Designing a nanobody against a carboxymuconolactone decarboxylase-like protein

The starting design is a nanobody of 116 residues that finds no well-defined position on its target, a carboxymuconolactone decarboxylase-like domain-containing protein from Natronolimnobius sp. AArcel1. All structures here are computer models, and all binding outcomes are predicted from them rather than measured.

Target, possibly one domain of the protein: MNTELWTETGLTSQESECVILAIARAMDFDYQWHDHVIAARERAGLSRDTILAISREETDAIDEPNRSLVEYAFEFVETAGNISEKTHERIASEYSDNTIAGLAILAGYYVSMVHILRVLDIRLEEEFVGWELENYNS

Starting design: EVQLVESGGGQVETGGSLRLSCQASGSLLDLDEVAWFRQRPGKEREFVATIIRVDGRITYGSSVKGRFTISRDNAKSTVYLQMNSLKPEDTAVYYCYADNPYSYSWGQGTQVTVSS

This is the structural model for those sequences.
């Protein structure tokens, strides 16, 4: 399910991981952060500097289009999807309507996964990579 | 798992051009994303260019925008990276990347060396 949802949004792997990591960070969910740091680094090739910028909420340090997606994701969590006109316009300047719909679905899916995995008490079975990659050298 | 084979790397003088090829082991229509990344000496692997199958959207890294062009030839199952106005800082191993809903793959890489 999640792989097909992810790949049919119209976002690149890097763009998708930026959204997912931002959701995990905004909701302080270590399980999702951990899994997706690994996916971002090893599958999508997202730079360590970008991941650190997401962790620190220093979005000015992130190159477009990833910056606008991260800002969208933070706002998505903070406002429960009441995305401001300014944020929507930045996204719409780069992405088609189909991709914008996919972005909203992706963000909502990963918010729901945070809630579901917390309710089910799903825990890491290995050392957490760290919010600033303290335990992850790749 | 899709197999990816890069070719076209080599040595070129500053200001020169090279075209890299990435041949996939199946139809490009079965891949959702095909991309180029590079790893410069002592640096992390960084994004260069990508093409998305569903809508054909193309994205470039800021350091190569305007100088590099990604394209594809579905009949040959090949994605290209045309590199123009090459600079010494473009010296790197260039990797092809592709994915679909079930898997992803990296190529083995091809060396590009830009001399001054």
């Amino acid at each position: 399910m999640n792989t097909e949802l992810w790949t049919e949004t119209g976002l690149t792997s890097q763009e998708s991981e930026c959204v997912i990591l931002a959701i995990a960070r905004a909701m302080d969910f270590d399980y999702q952060w951990h899994d997706h740091v690994i996916a971002a680094r090893e599958r999508a090739g997202l730079s360590r500097d970008t991941i650190l910028a997401i962790s620190r909420e220093e979005t000015d340090a992130i190159d477009e289009p990833n910056r606008s997606l991260v800002e969208y994701a933070f706002e998505f969590v903070e406002t429960a999807g009441n995305i401001s006109e300014k944020t929507h316009e930045r996204i719409a300047s780069e992405y088609s309507d189909n991709t914008i719909a996919g972005l909203a679905i992706l963000a909502g899916y990963y918010v729901s996964m945070v809630h579901i995995l917390r309710v089910l008490d799903i825990r890491l079975e290995e050392e957490f990579v760290g919010w600033e990659l303290e335990n992850y050298n790749s | 798992e899709v197999q990816l084979v890069e070719s076209g790397g080599g040595q070129v003088e500053t200001g020169g051009s090279l075209r890299l090829s990435c041949q996939a082991s199946g139809s490009l229509l079965d891949l959702d994303e095909v991309a180029w990344f590079r790893q410069r000496p002592g640096k992390e692997r960084e994004f260069v260019a990508t093409i998305i199958r569903v809508d054909g959207r193309i994205t470039y890294g800021s350091s190569v925008k305007g100088r590099f062009t990604i394209s594809r030839d579905n009949a040959k199952s090949t994605v290209y990276l045309q590199m123009n106005s090459l600079k010494p800082e473009d010296t790197a191993v260039y990797y092809c990347y592709a994915d679909n809903p079930y898997s992803y793959s990296w190529g083995q890489g091809t060396q590009v060396t830009v001399s001054s």

Residues are numbered sequentially along each chain, not by an antibody scheme. Each candidate makes substitutions in the reference, the best binder so far, which is initially the starting design.

The first candidate changes glutamate 33 to serine in the CDR1 loop and aspartate 99 to glutamine in CDR3. Neither old residue has a known partner. Does the binder become less sticky toward the target?

Prediction: Yes, less sticky. Removing these two negative charges leaves it without a defined position, so no contacts explain the loss.

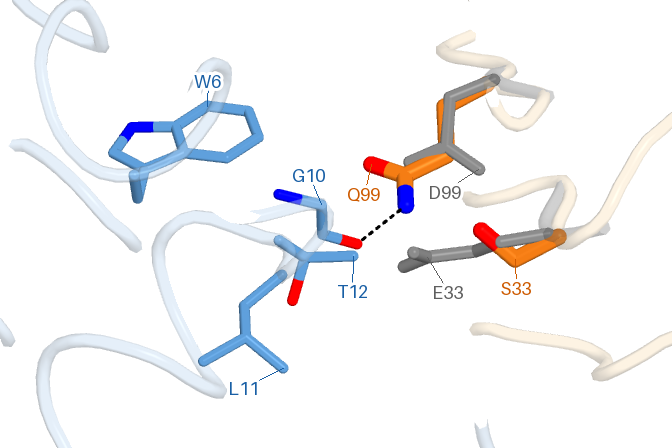
Glutamate 33 to serine and aspartate 99 to glutamine near target Trp6 and Gly10 to Thr12, with the old binder laid onto the new pose (old side chains gray, new orange, target blue). Dashes in these pictures mark polar contacts in a single prediction; only those that persist from model to model count as bonds in the text.

Consider threonine 59 to arginine in CDR2 with tyrosine 97 to phenylalanine in CDR3, both without established contacts. Would you keep this candidate or drop it?

Prediction: Either way; binding hardly shifts. Adding a positive charge and removing a hydroxyl leaves the placement uncertain, and the reference stays.

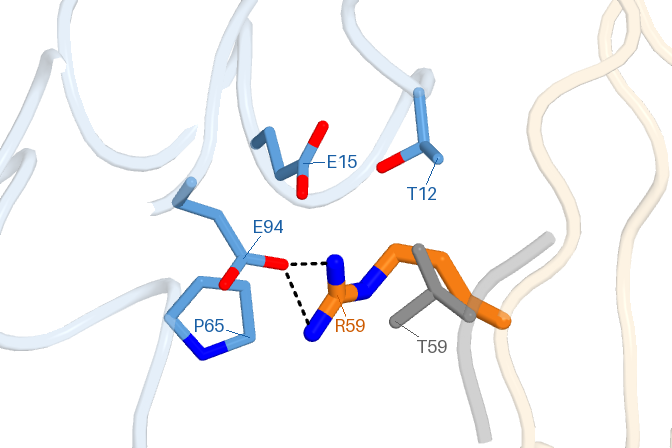
Threonine 59 to arginine, with target Thr12, Glu15, Pro65 and Glu94.

Two CDR3 residues also lack clear partners. Would tyrosine 102 to leucine with tyrosine 104 to tryptophan help or hurt the interaction?

Prediction: Neither, really. The more hydrophobic pair gives no settled complex and is not carried forward.

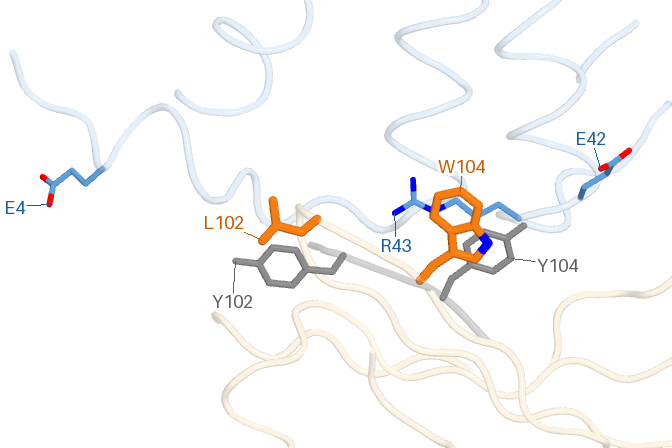
Tyrosine 102 to leucine and tyrosine 104 to tryptophan, with target Glu4, Glu42 and Arg43.

Aspartate 99 to glutamate lengthens a side chain of unknown contacts while retaining its charge. Is this a stronger or a weaker candidate?

Prediction: Weaker, it seems. Both replacements at 99 have fared worse, which may favor the short aspartate, though there is no reliable structure to show why.

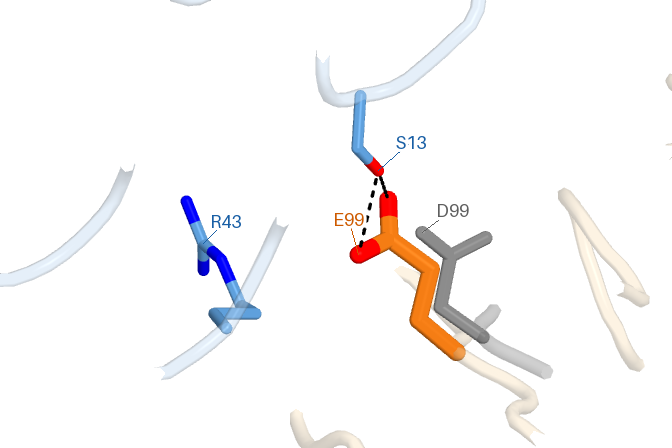
Aspartate 99 to glutamate, with target Ser13 and Arg43.

Take isoleucine 52 to valine in CDR2 and tyrosine 104 to methionine, neither with an assigned contact. How is the thermodynamic favorability of binding affected?

Prediction: It goes down. The binder still fails to settle, and the loss cannot be pinned on either substitution.

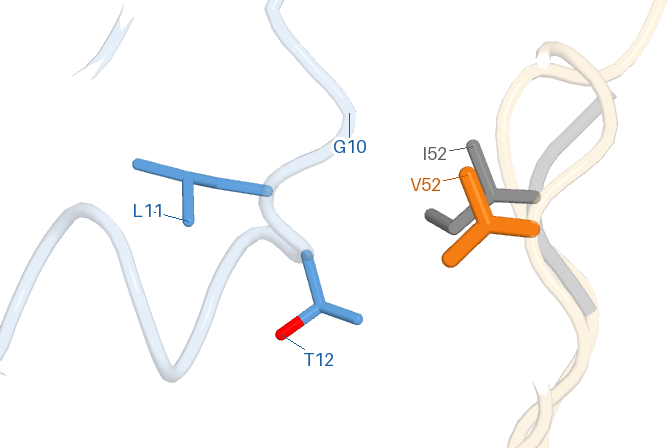
Isoleucine 52 to valine, with target Gly10, Leu11 and Thr12.

Aspartate 32 in CDR1 has no identified partner. Does aspartate 32 to glutamate help or hurt?

Prediction: Neither. The longer acid makes no lasting contact with the target, and the starting design remains the reference.

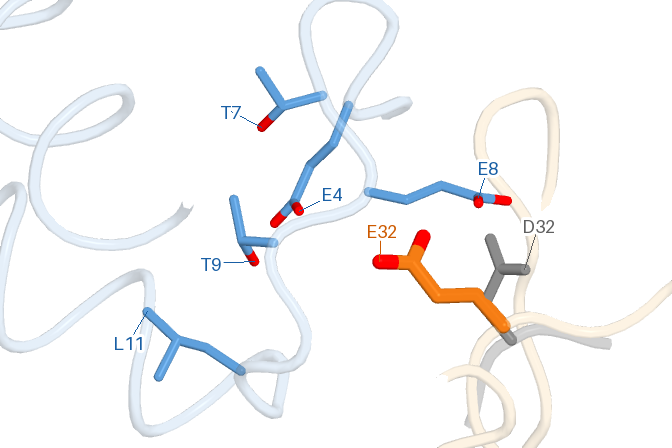
Aspartate 32 to glutamate, with target Glu4, Thr7, Glu8, Thr9 and Leu11.

Glutamate 33 to glutamine swaps an acid with no defined contacts for an amide of similar size. Does the binder become less sticky?

Prediction: No, it becomes far stickier, and this candidate is the new reference. Gln33 rests against target Thr12 and hydrogen bonds to target Ser13 and Gln14, at the start of a helix. An amide can both donate and accept hydrogen bonds, and it probably also escapes repulsion from this acidic target.

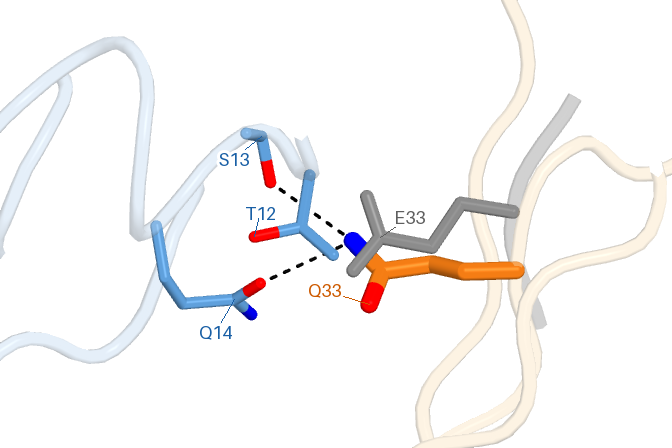
Glutamate 33 to glutamine, with target Thr12, Ser13 and Gln14.

In this reference, binder Tyr97 hydrogen bonds to the backbone of target Arg43, and binder Tyr104 lies against that same arginine. Would you keep or drop tyrosine 97 to phenylalanine with tyrosine 104 to arginine?

Prediction: Drop it; binding suffers badly. The defined pose disappears. Phenylalanine lacks the bonding hydroxyl, and arginine could repel target Arg43, so either may be responsible.

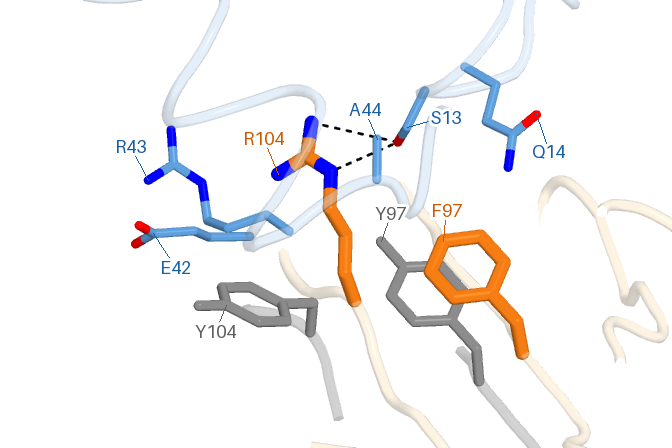
Tyrosine 97 to phenylalanine and tyrosine 104 to arginine, with target Ser13, Gln14 and Glu42 to Ala44.

Binder Thr50 in CDR2 only grazes target Thr12, while Tyr104 leans on target Arg43. Would threonine 50 to leucine with tyrosine 104 to serine help or hurt the interaction?

Prediction: Hurt, and greatly. The binder loses its place. Leucine may crowd the area around target Thr12, or serine may be too short to reach target Arg43.

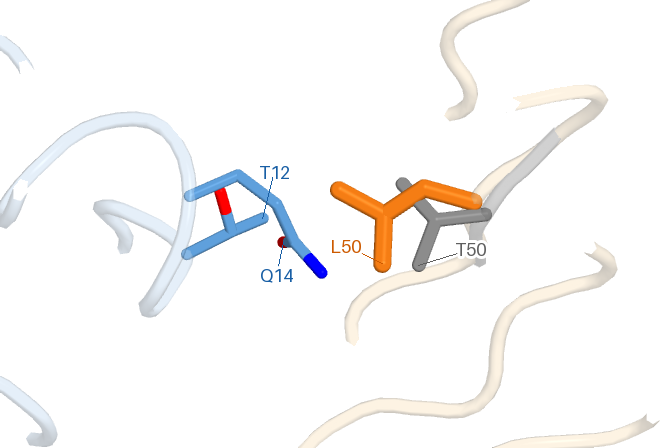
Threonine 50 to leucine, with target Thr12 and Gln14 and the candidate laid onto the earlier design's pose.

Two CDR3 residues hydrogen bond to target Arg43: Tyr97 through its side chain and Asn100 through its backbone. Does tyrosine 97 to arginine with asparagine 100 to serine make a stronger or a weaker candidate?

Prediction: Much weaker, it seems, with no dependable pose. Serine could in principle retain a backbone bond, so suspicion falls on replacing the tyrosine, although this pair cannot prove it.

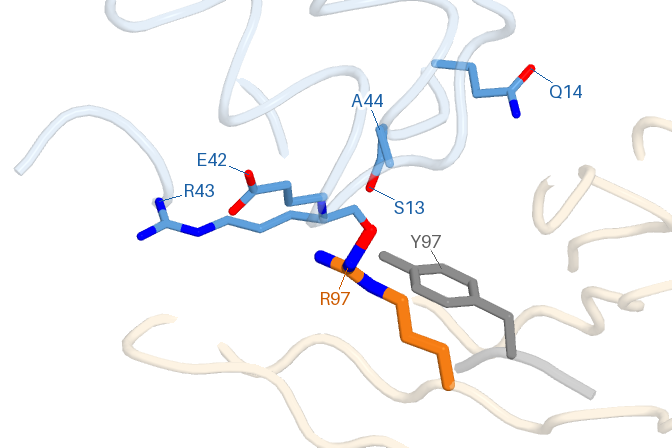
Tyrosine 97 to arginine, with target Ser13, Gln14 and Glu42 to Ala44.

Binder Asp32 sits against target Thr7, and Asp55 in CDR2 has no consistent partner. How do aspartate 32 to asparagine and aspartate 55 to glutamate affect the favorability of binding?

Prediction: It goes up, and both substitutions enter the reference. Asn32 has no steady contact, while Glu55 hydrogen bonds to Ser96 in a target loop. The extra reach at 55 plausibly helps, but so might removing the charge at 32.

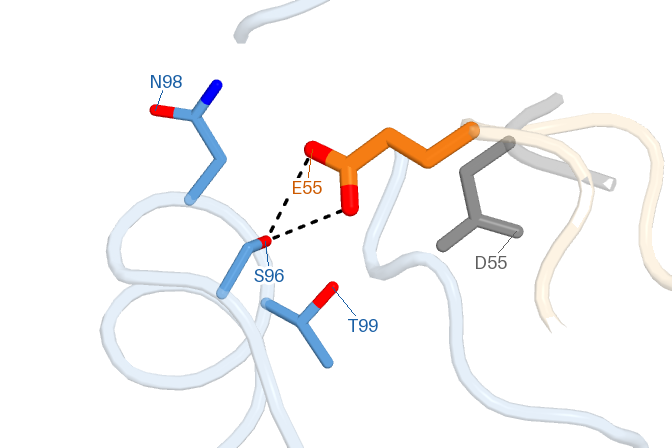
Aspartate 55 to glutamate, with target Ser96, Asn98 and Thr99.

Binder Gln33 touches target Thr12 and bonds to target Ser13 and Gln14. Does glutamine 33 to aspartate help or hurt?

Prediction: It hurts a great deal. Asp33 holds only the backbone of target Ser13. Binder Asn32 and Pro101 now meet target Thr7, and Thr50 meets target Thr12, but hydrogen bonds are lost from binder Tyr97 to target Ser13 and from binder Asn100 to target Arg43. A short, charged side chain apparently cannot stand in for the amide.

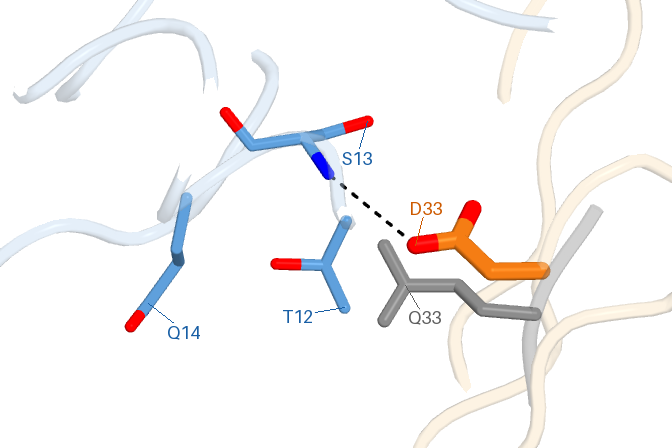
Glutamine 33 to aspartate, with target Thr12, Ser13 and Gln14.

Binder Arg57 in CDR2 makes a salt bridge with target Glu15, bonds to the backbone of target Gly10 and lies against target Tyr95. With arginine 57 to lysine, does the binder become less sticky?

Prediction: Yes, far less sticky, and its position becomes uncertain. Lysine keeps the charge, so the likely requirement is arginine's flat guanidinium group, which can bond in several directions while resting on a ring.

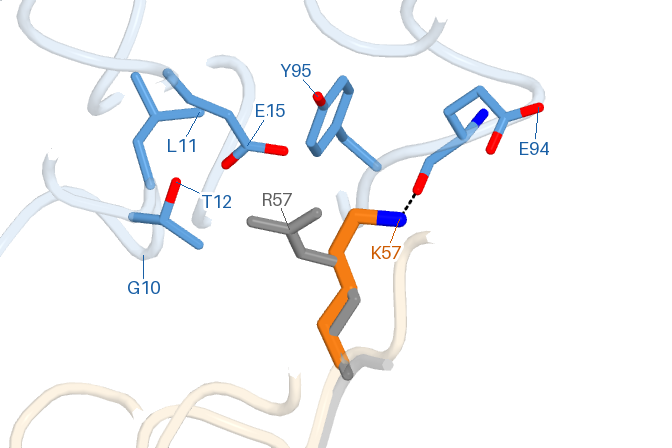
Arginine 57 to lysine, with target Gly10 to Thr12, Glu15, Glu94 and Tyr95.

Binder Asp30 in CDR1 makes no regular contact, and Tyr104 covers target Glu42 and Arg43. Would you keep or drop aspartate 30 to serine with tyrosine 104 to glutamine?

Prediction: Keep it; binding improves, giving a new reference. Ser30 stays unengaged, and Gln104 touches only target Arg43. Binder Asn32 gains contact with target Thr7, while Asn100 loses its backbone bond to target Arg43. These contacts do not explain the gain; shedding a negative charge near an acidic target is one possibility.

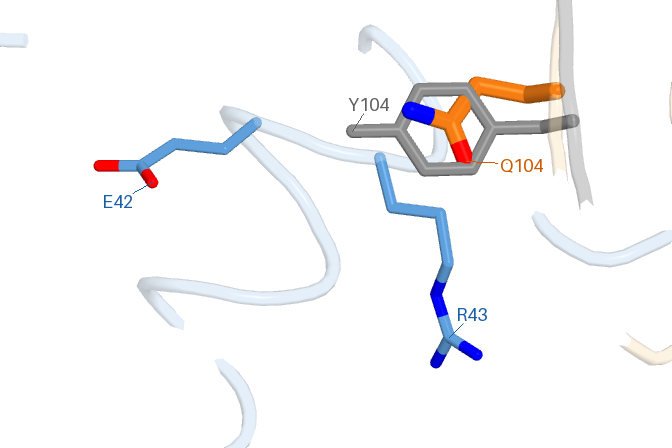
Tyrosine 104 to glutamine, with target Glu42 and Arg43.

Binder Gln33 still engages target Thr12, Ser13 and Gln14. Would glutamine 33 to arginine help or hurt the interaction?

Prediction: Hurt, severely. No convincing pose remains. With glutamate, aspartate and arginine all inferior, this site seems to prefer a neutral side chain of glutamine's length over either charge.

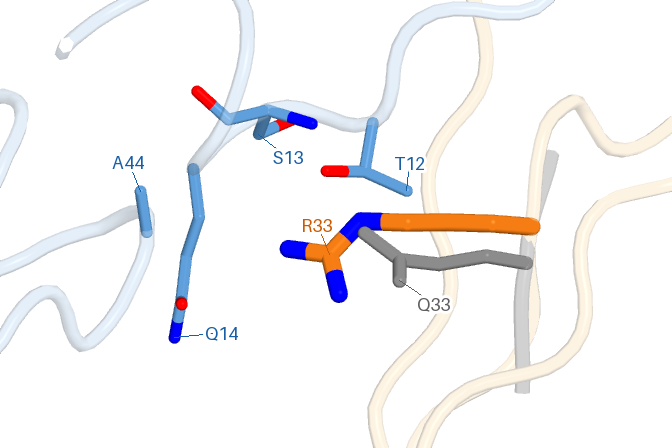
Glutamine 33 to arginine, with target Thr12, Ser13, Gln14 and Ala44.

Binder Tyr97 bonds to the backbone of target Arg43. Does tyrosine 97 to methionine make a stronger or a weaker candidate?

Prediction: Far weaker, it seems, and no longer reliably placed. This lone substitution shows that the tyrosine matters, probably by holding a hydroxyl on a rigid ring. Phenylalanine's earlier neutral result came before there was a settled interface to disrupt.

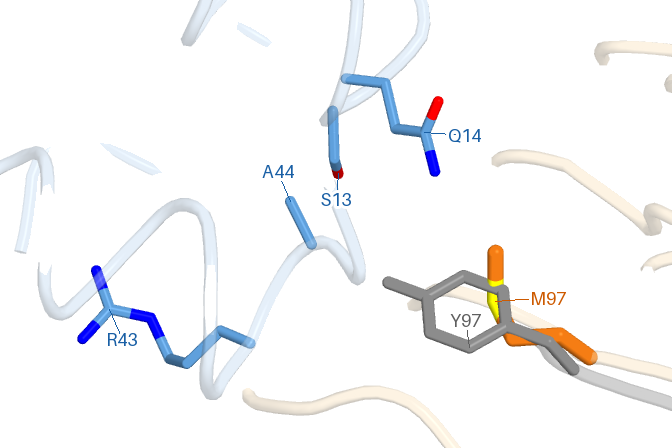
Tyrosine 97 to methionine, with target Ser13, Gln14, Arg43 and Ala44.

Binder Ile52 rests against target Thr12. How does isoleucine 52 to valine, by itself, affect the favorability of binding?

Prediction: It goes up, and valine joins the reference. Val52 sits against target Gly10 instead, perhaps because the smaller side chain lets CDR2 fit that loop more closely. The earlier loss with valine came alongside Met104, in a binder lacking Gln33, so context appears to matter.

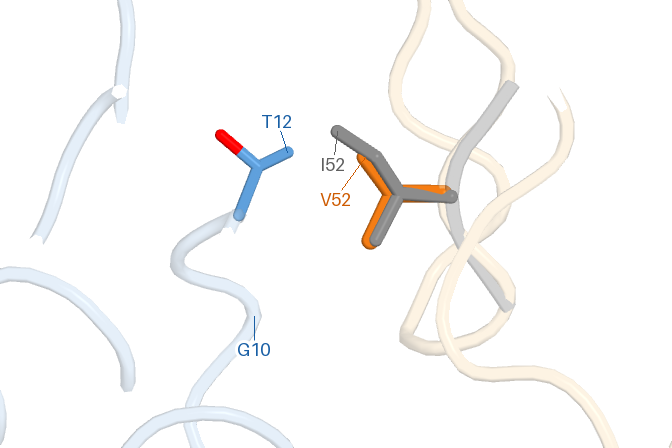
Isoleucine 52 to valine, with target Gly10 and Thr12.

That candidate is the best overall, with a confidently modeled interface and far better predicted binding than the start. It carries Ser30, Asn32, Gln33, Val52, Glu55 and Gln104.

Final design: EVQLVESGGGQVETGGSLRLSCQASGSLLSLNQVAWFRQRPGKEREFVATIVRVEGRITYGSSVKGRFTISRDNAKSTVYLQMNSLKPEDTAVYYCYADNPYSQSWGQGTQVTVSS

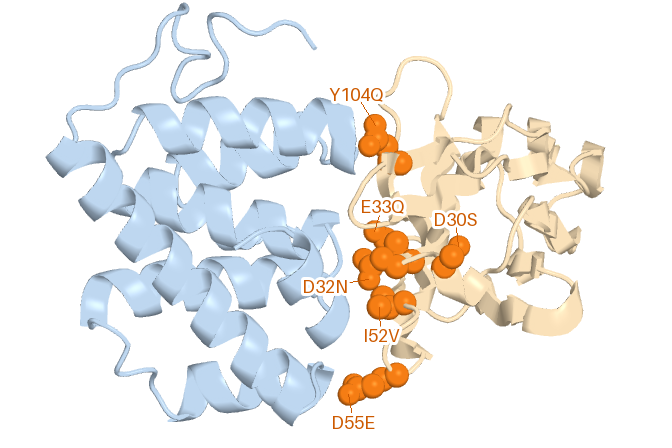
The whole final complex, target pale blue and binder pale orange, with side chains that differ from the start as orange spheres.

The predictions favor a binder that grips the target from Gly10 to Glu15 and also holds target Arg43. Three binder positions have the clearest support: glutamine at 33, against target Thr12 and bonded to Gln14; arginine at 57, linking target Gly10, Glu15 and Tyr95; and tyrosine at 97, bonded to the backbone of target Arg43. They also favor a compact valine at 52 against target Gly10 and, more tentatively, aspartate at 99, which bonds to target Ser13 in the final model. Ser30, Asn32, Glu55 and Gln104 arrived in pairs, so their individual value is unknown.

Other modeled contacts, never tested singly, surround this core. Binder Arg53 forms a salt bridge with target Glu8, and binder Pro101 and Tyr102 meet target Glu4. In the binder's framework, Glu44 pairs with target Arg41 and Ser62 bonds to target Asp63.

The predictions argue against a charge at 33, lysine at 57, a longer side chain at 99 and giving up the tyrosine at 97. They favor polar groups of the right reach and shape, since matching charge alone is not enough.